# Shaping a minibinder against a HEPN domain-containing protein

The starting design is a 79-residue minibinder that lays its second helix across the target, a HEPN domain-containing protein from Actinomycetes. Every structure and outcome here is computed, so each is a plausible prediction that no experiment has checked.

Target sequence: MKWEQGRVVVDHMIVDGELERVQASREHADRLLEQAKRHVESAEQTCASDPEGAYGMLYDAGRKALWSVLANQGLRPTRQGDHLAVYRAVTAQLDPPMGPQLRPFDRMRRQRHAAEYPQADTPELVSVDVLDDVPKIQAIVHIAEGVLDSMSVF

Starting binder: DPADAFAAAYARRYPDKVRGLTPEQLRAQASDYAFIMARLLEGDPSKLDQLRREFPDPRDYRIALGFVARIGGQEELLQ

The two are predicted to dock like this:
């Protein structure tokens, strides 16, 4: 049976040009999840010496975990949709109850953007910022792994 | 039927998300929720606090816990 929650929202995103249909690929989803896990490990290992780089890598782990759900469904964000479309499409399908686990990704998306384009008054990221967000990204990876079998072709 | 009881509890909790659904669509959407919640509990049993916040009515909480625990194979949570 096809996944029902969020279907109307995702359909509208396809019509609006934020998502597009592609060939569904479990192999691609599995590769994205493997990469996400490696990015979490690397972020932990490097955050003391390069907290900004580690934070970007941790964010990319979350993005790839969310992307893996869509890749398994045969969906891809367009340039118009960007990283926000990935977050919105997965959230529409998993919230409720996953809002509390997914919202940190959106906060991290904004925080990573600020760190890439620092102003004179932009606070510096430190290793604790990275380490505090590791379990939040690990929760997203865990959830993405757990739902792939149930969230096949959209 | 536990699935029907949970679907009703789910509809009470999220009336806007179920508006216009057929009974089969409602049961499917409620099952999707229960599956996700079972995955959360499997990884972290402290997420029972989240399930309780999701269903503040104690009768609905017991219905939800019973169904979610059975979906996830975690019947020890019912004790």

Helix 2 of the binder runs from the target's N-terminal residues W3, E4 and Q5, past a loop containing P96, P97 and M98, to a helix bearing G146, V147 and S150. From helix 3, binder Q50 reaches target P97 and Q101. Each round makes one swap in the parent sequence, meaning the best design up to that point.

## The middle of helix 2

What happens to affinity when the binder goes from I to K at position 36? Predicted affinity falls. The isoleucine sits among target W3, L94, P97 and M98. Lysine keeps those neighbours and adds hydrogen bonds to target Q5 and the backbone of Q93 and P96, but these probably cannot repay the cost of placing a charge in such oily surroundings.

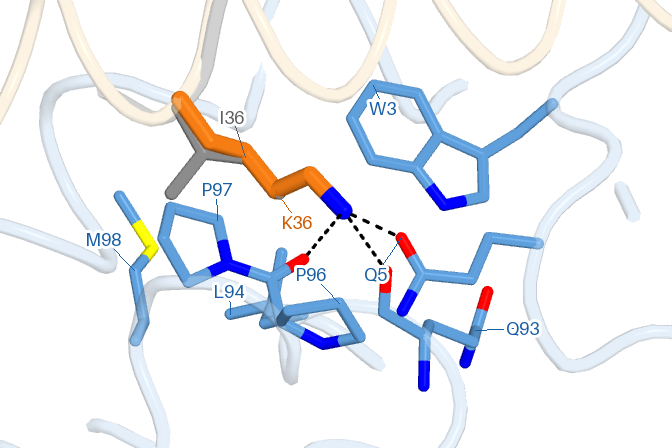
I to K at position 36 near target W3, L94, P97 and M98, with the old side chain gray, the new one orange and target residues blue. Dashes in these pictures mark polar contacts in a single prediction; the description keeps to bonds found in a majority of the models.

Is D to Q at position 32 worth making? Not for binding, where no real change is expected. Aspartate rests against target W3 and hydrogen-bonds to the backbone of E4 and Q5. Glutamine stays against W3 and bonds to the backbone of K2 and E4, apparently an adequate substitute.

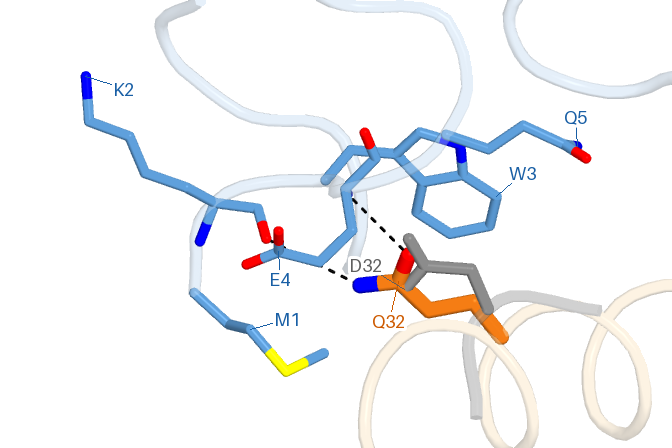
D to Q at position 32, with target K2, W3, E4 and Q5.

Would Y to N at position 33 improve our hit? Yes, an improvement is predicted. Tyrosine lies against target P96 and P97, whereas the smaller asparagine hydrogen-bonds to the backbone of P96. Binder L40 also trades target Q101 for P97, and binder E42 gains a hydrogen bond to target H142, so the helix may be settling into a better fit. N33 joins the parent sequence.

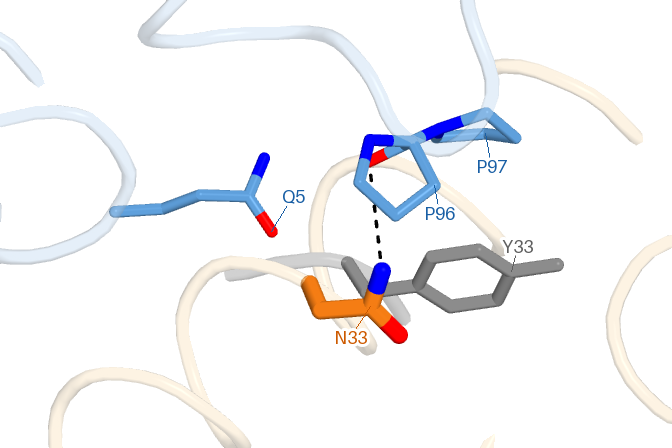
Y to N at position 33, with target Q5, P96 and P97.

After R to L at position 39, does the binder hold on more or less avidly? More avidly, the model suggests. Arginine touches only target G146, while leucine also reaches M98 and I143. A compact hydrocarbon side chain probably suits this nonpolar patch better than a long, charged one. L39 is carried forward alongside N33.

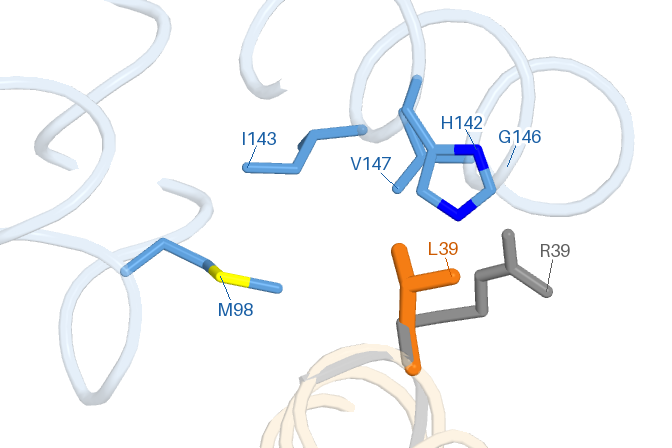
R to L at position 39, with target M98, I143 and G146.

With L39 in place, what happens to affinity if we go back from N to Y at position 33? Computed affinity drops. By now the asparagine hydrogen-bonds to target Q5 as well as the P96 backbone, and tyrosine exchanges this for contact with the P96 and P97 rings. Binder L39 loses target M98, and binder L40 and E54 lose P97, suggesting that the bulky ring disturbs its neighbours. N33 stays.

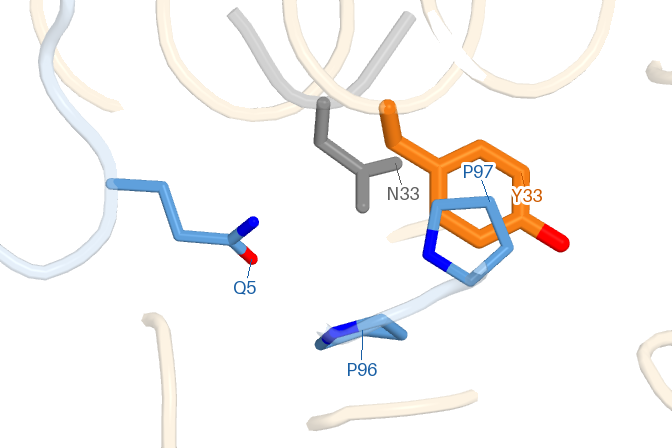
N to Y at position 33, with target Q5, P96 and P97.

## Around the target's P96 and N-terminus

Is there anything to gain from Y to R at position 14, in a binder loop? Probably not, since binding is predicted to weaken. Either side chain touches target P96, so the contacts do not explain the loss. Aromatic rings often sit well against proline, which may be what arginine fails to reproduce.

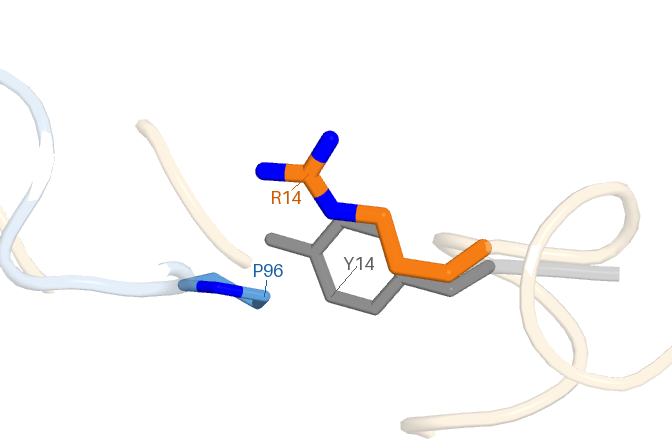
Y to R at position 14, with target P96.

Would replacing the parent sequence with the variant carrying I to L at position 36 help? No, it is predicted to be a lateral move. Leucine meets the same target residues, W3, L94, P97 and M98, with the same volume and oily character. A few surrounding contacts shift, and the parent sequence keeps isoleucine.

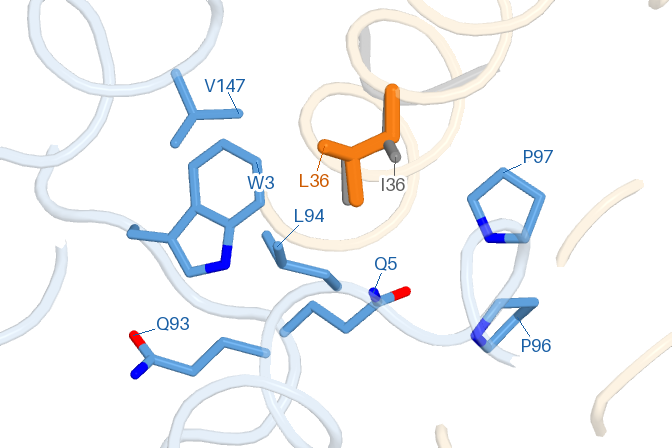
I to L at position 36, with target W3, L94 and P97.

Does Q to N at position 29 make for more or less avid binding? Apparently neither, as modelled binding looks unchanged. Glutamine on helix 2 touches target E4 and Q5, and the shorter asparagine keeps only E4. Binder Y10 and K17 gain hydrogen bonds to target Q5 and the D95 backbone, which may offset the loss. Q29 remains.

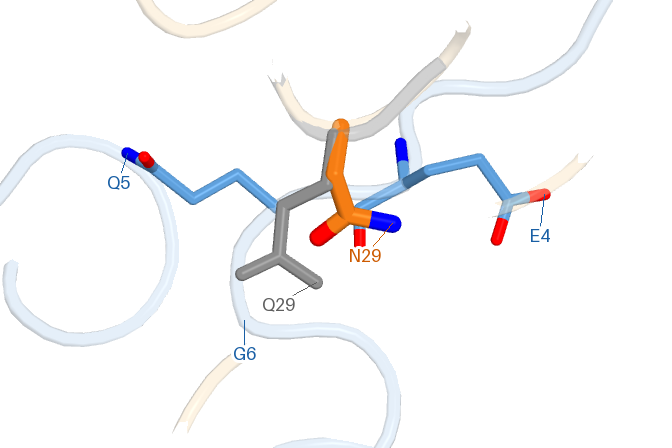
Q to N at position 29, with target E4, Q5 and G6.

How does affinity respond to D to I at position 32? It is predicted to fall sharply. Isoleucine leans against target M1 and W3, but its side chain cannot make the aspartate's hydrogen bonds to the E4 and Q5 backbone. Binder A28 and Q29 also let go of target E4, as though this end of the interface has lost an anchor.

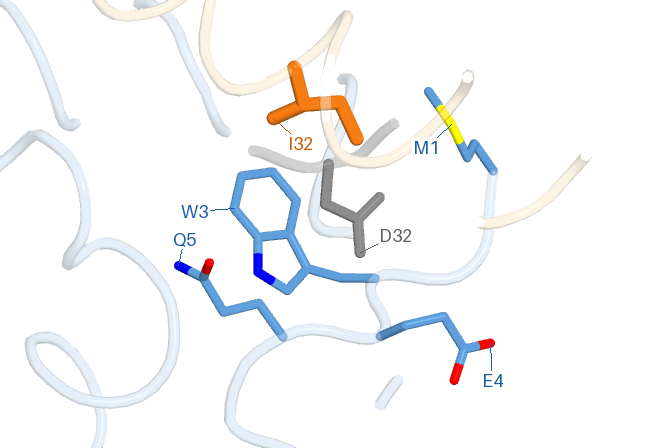
D to I at position 32, with target M1, W3, E4 and Q5.

Is D to L at position 32 worth a try? Probably not, because a large loss of binding is predicted. Leucine keeps target W3 but gives up the backbone hydrogen bonds, and binder F35 loses target W3 and V147. Since glutamine is tolerated here, the likely requirement is hydrogen bonding more than negative charge.

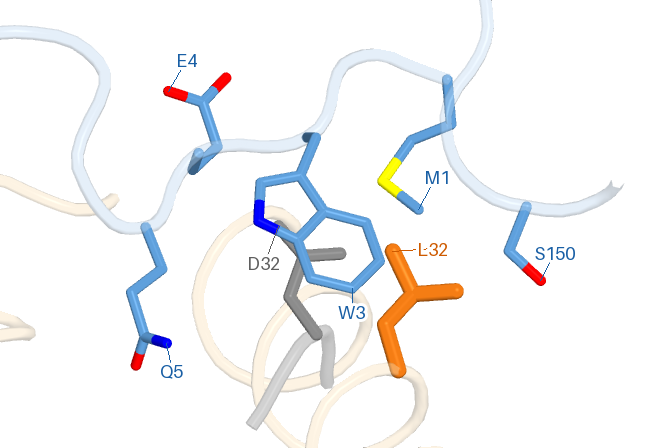
D to L at position 32, with target W3, E4, Q5 and S150.

## Helix 3 and the length of helix 2

Would Q to T at position 50 give us a better hit? No, the prediction is a setback. Glutamine extends from helix 3 to hydrogen-bond with target Q101 and the backbone of P97. Threonine is also polar, but it seems too short to span the gap and makes no lasting contact with the target.

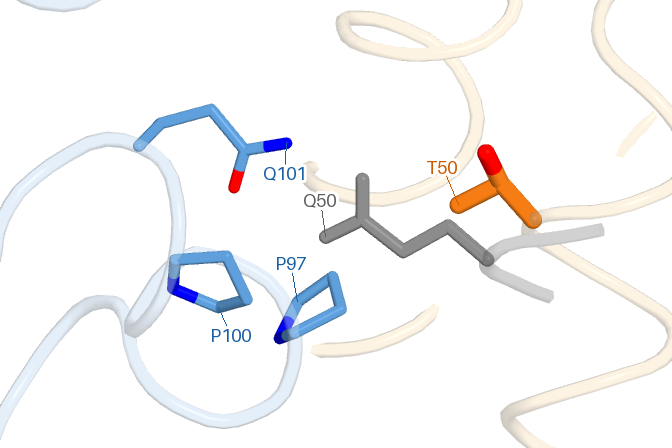
Q to T at position 50, with target P97, P100 and Q101.

After A to P at position 28, is binding more or less avid? Less avid, according to the model. Both residues touch target E4, so the contacts offer no clear explanation. Proline lacks the backbone NH that a helix uses for its own hydrogen bonds, and it may strain helix 2.

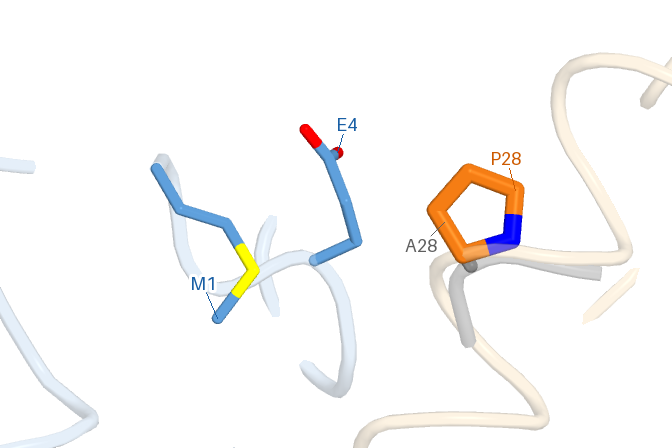
A to P at position 28, with target M1 and E4.

What does I to Y at position 36 do to affinity? Predicted affinity drops steeply. Tyrosine keeps target L94, P97 and M98 and reaches M151, but it loses W3, as does binder F35. The ring is probably too large for the space that isoleucine fills.

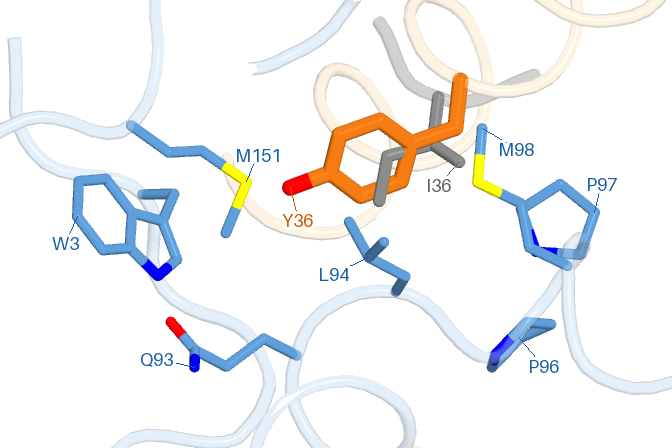
I to Y at position 36, with target W3, L94, P97, M98 and M151.

Would L to Y at position 39 pay off? Probably not, as weaker binding is expected. Tyrosine keeps target G146 but leaves M98 and I143 to hydrogen-bond with H142, while binder E42 loses its hold on that histidine. Like the original arginine, it misses the nonpolar patch that leucine covers, which probably matters more than the new bonding.

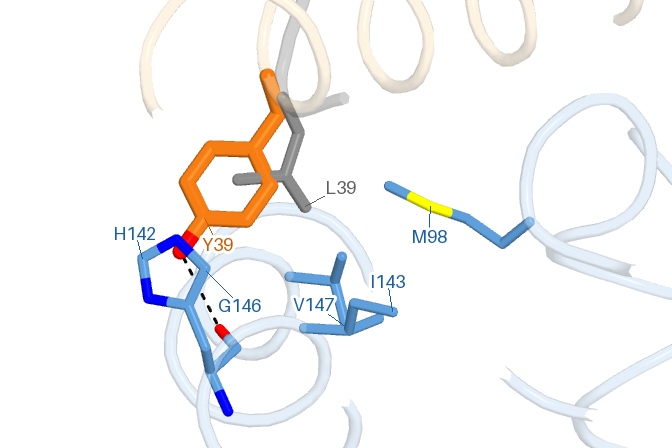
L to Y at position 39, with target M98, H142, I143 and G146.

Would the variant with Q to Y at position 50 improve on the parent sequence? No, it is a predicted step backward. Tyrosine only grazes target Q101, and the glutamine's hydrogen bonds to Q101 and the P97 backbone disappear. Taken with threonine, this suggests that the site needs both reach and a well-placed polar tip.

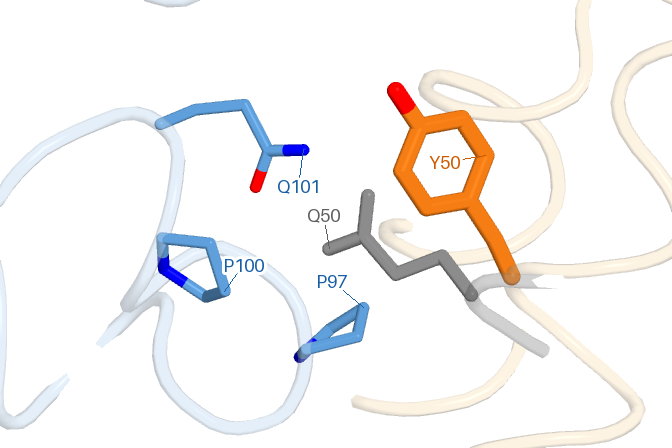
Q to Y at position 50, with target P97, P100 and Q101.

With P to K at position 23, does the binder grip more or less avidly? Neither, it seems, for predicted binding holds steady. This position lies early in helix 2, and neither residue engages the target consistently, which probably explains the indifference. The swap is not kept.

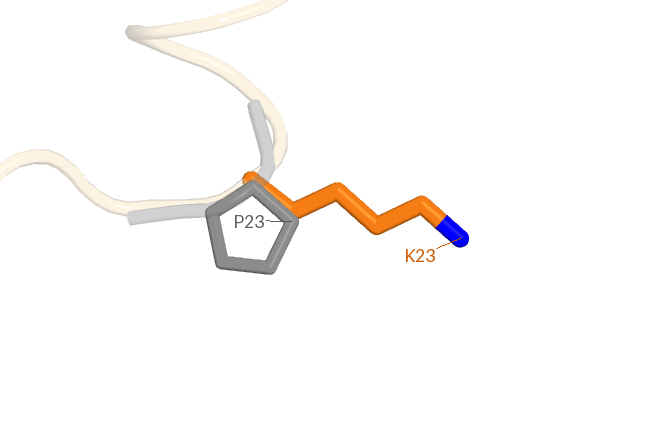
P to K at position 23, with no target residue close enough to be drawn.

## Along the target's proline loop

What happens to affinity with E to R at position 54? Predicted affinity falls a long way. The glutamate on helix 3 rests against target P97 and lies near the like charge of target D95, so a positive residue might look attractive. Yet the model finds no reliable placement for this variant on the target, leaving no contacts from which to read a cause.

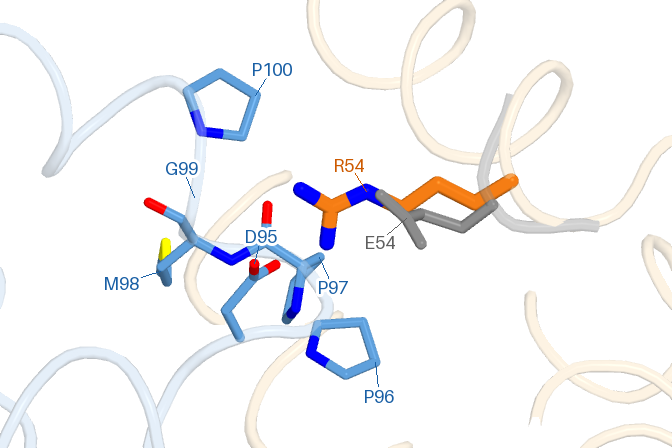
E to R at position 54, with the variant laid onto the parent sequence's pose near target D95, P96 and P97.

Is E to K at position 54 worthwhile? Probably not, with binding again predicted to be far weaker. Lysine still touches target P97, but binder Q50 loses its hydrogen bonds to target P97 and Q101, and binder N33 loses target Q5. The glutamate may help position neighbouring parts of the binder in a way that neither positive residue can.

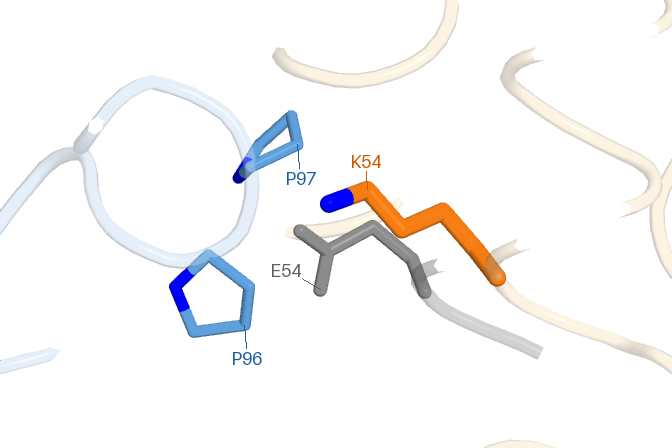
E to K at position 54, with target P96 and P97.

Would I to F at position 36 improve our hit? No, a large setback is predicted. Phenylalanine keeps target W3, L94, P97 and M98 and adds V147, but binder D32 loses its hydrogen bonds to the target's E4 and Q5 backbone. As with tyrosine, the ring probably crowds the site, here at the expense of a nearby anchor.

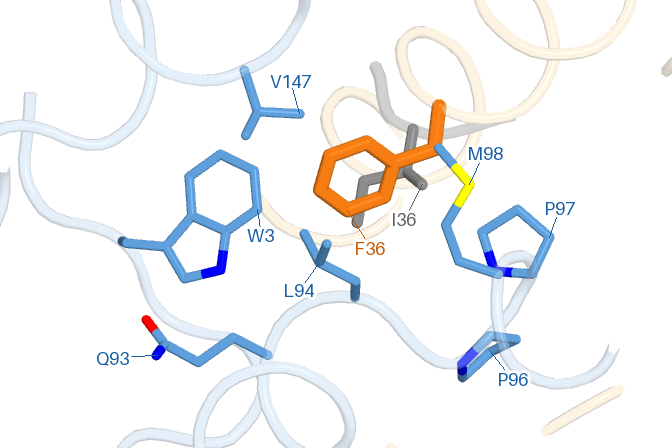
I to F at position 36, with target W3, L94, P97, M98 and V147.

## The complex as a whole

The best design overall comes from round 4 and carries Y to N at position 33 and R to L at position 39. It is predicted to bind far better than the starting design, and its interface is modelled with confidence.

Final binder: DPADAFAAAYARRYPDKVRGLTPEQLRAQASDNAFIMALLLEGDPSKLDQLRREFPDPRDYRIALGFVARIGGQEELLQ

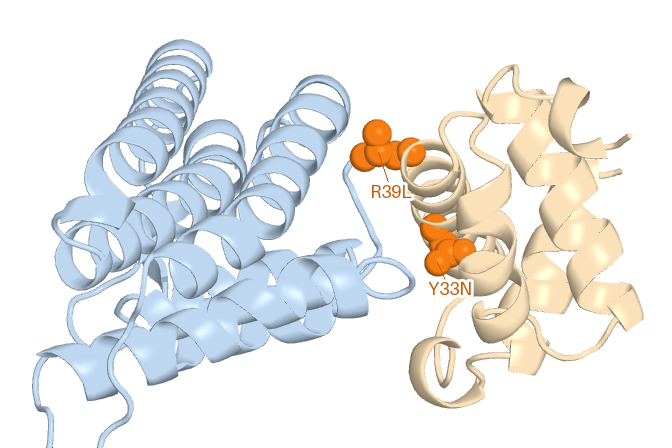
The whole final complex, with the target pale blue, the binder pale orange and the side chains that differ from the start as orange spheres.

## What this target wants

The predictions favor medium-sized, oily side chains at the centre of the interface. Binder position 36 takes isoleucine or leucine against target W3, L94, P97 and M98, and position 39 prefers leucine against target M98, I143 and G146. Binder F35, M37 and L40 extend this nonpolar surface, although no round tests them.

Around that centre, the predictions favor polar side chains that reach the target's backbone. That means aspartate or glutamine at binder position 32 for the target's N-terminus, asparagine at 33 for target P96, and glutamine at 50 for target P97 and Q101. They also favor keeping binder Y14, A28 and E54, while positions 23 and 29 tolerate the swaps tried.

The choices to avoid, by these predictions, are aromatic rings or lysine at binder position 36, arginine or tyrosine at 39, and tyrosine at 33. The same goes for oily replacements at 32, threonine or tyrosine at 50, proline at 28, arginine at 14, and a positive charge at 54, however inviting the nearby target D95 looks.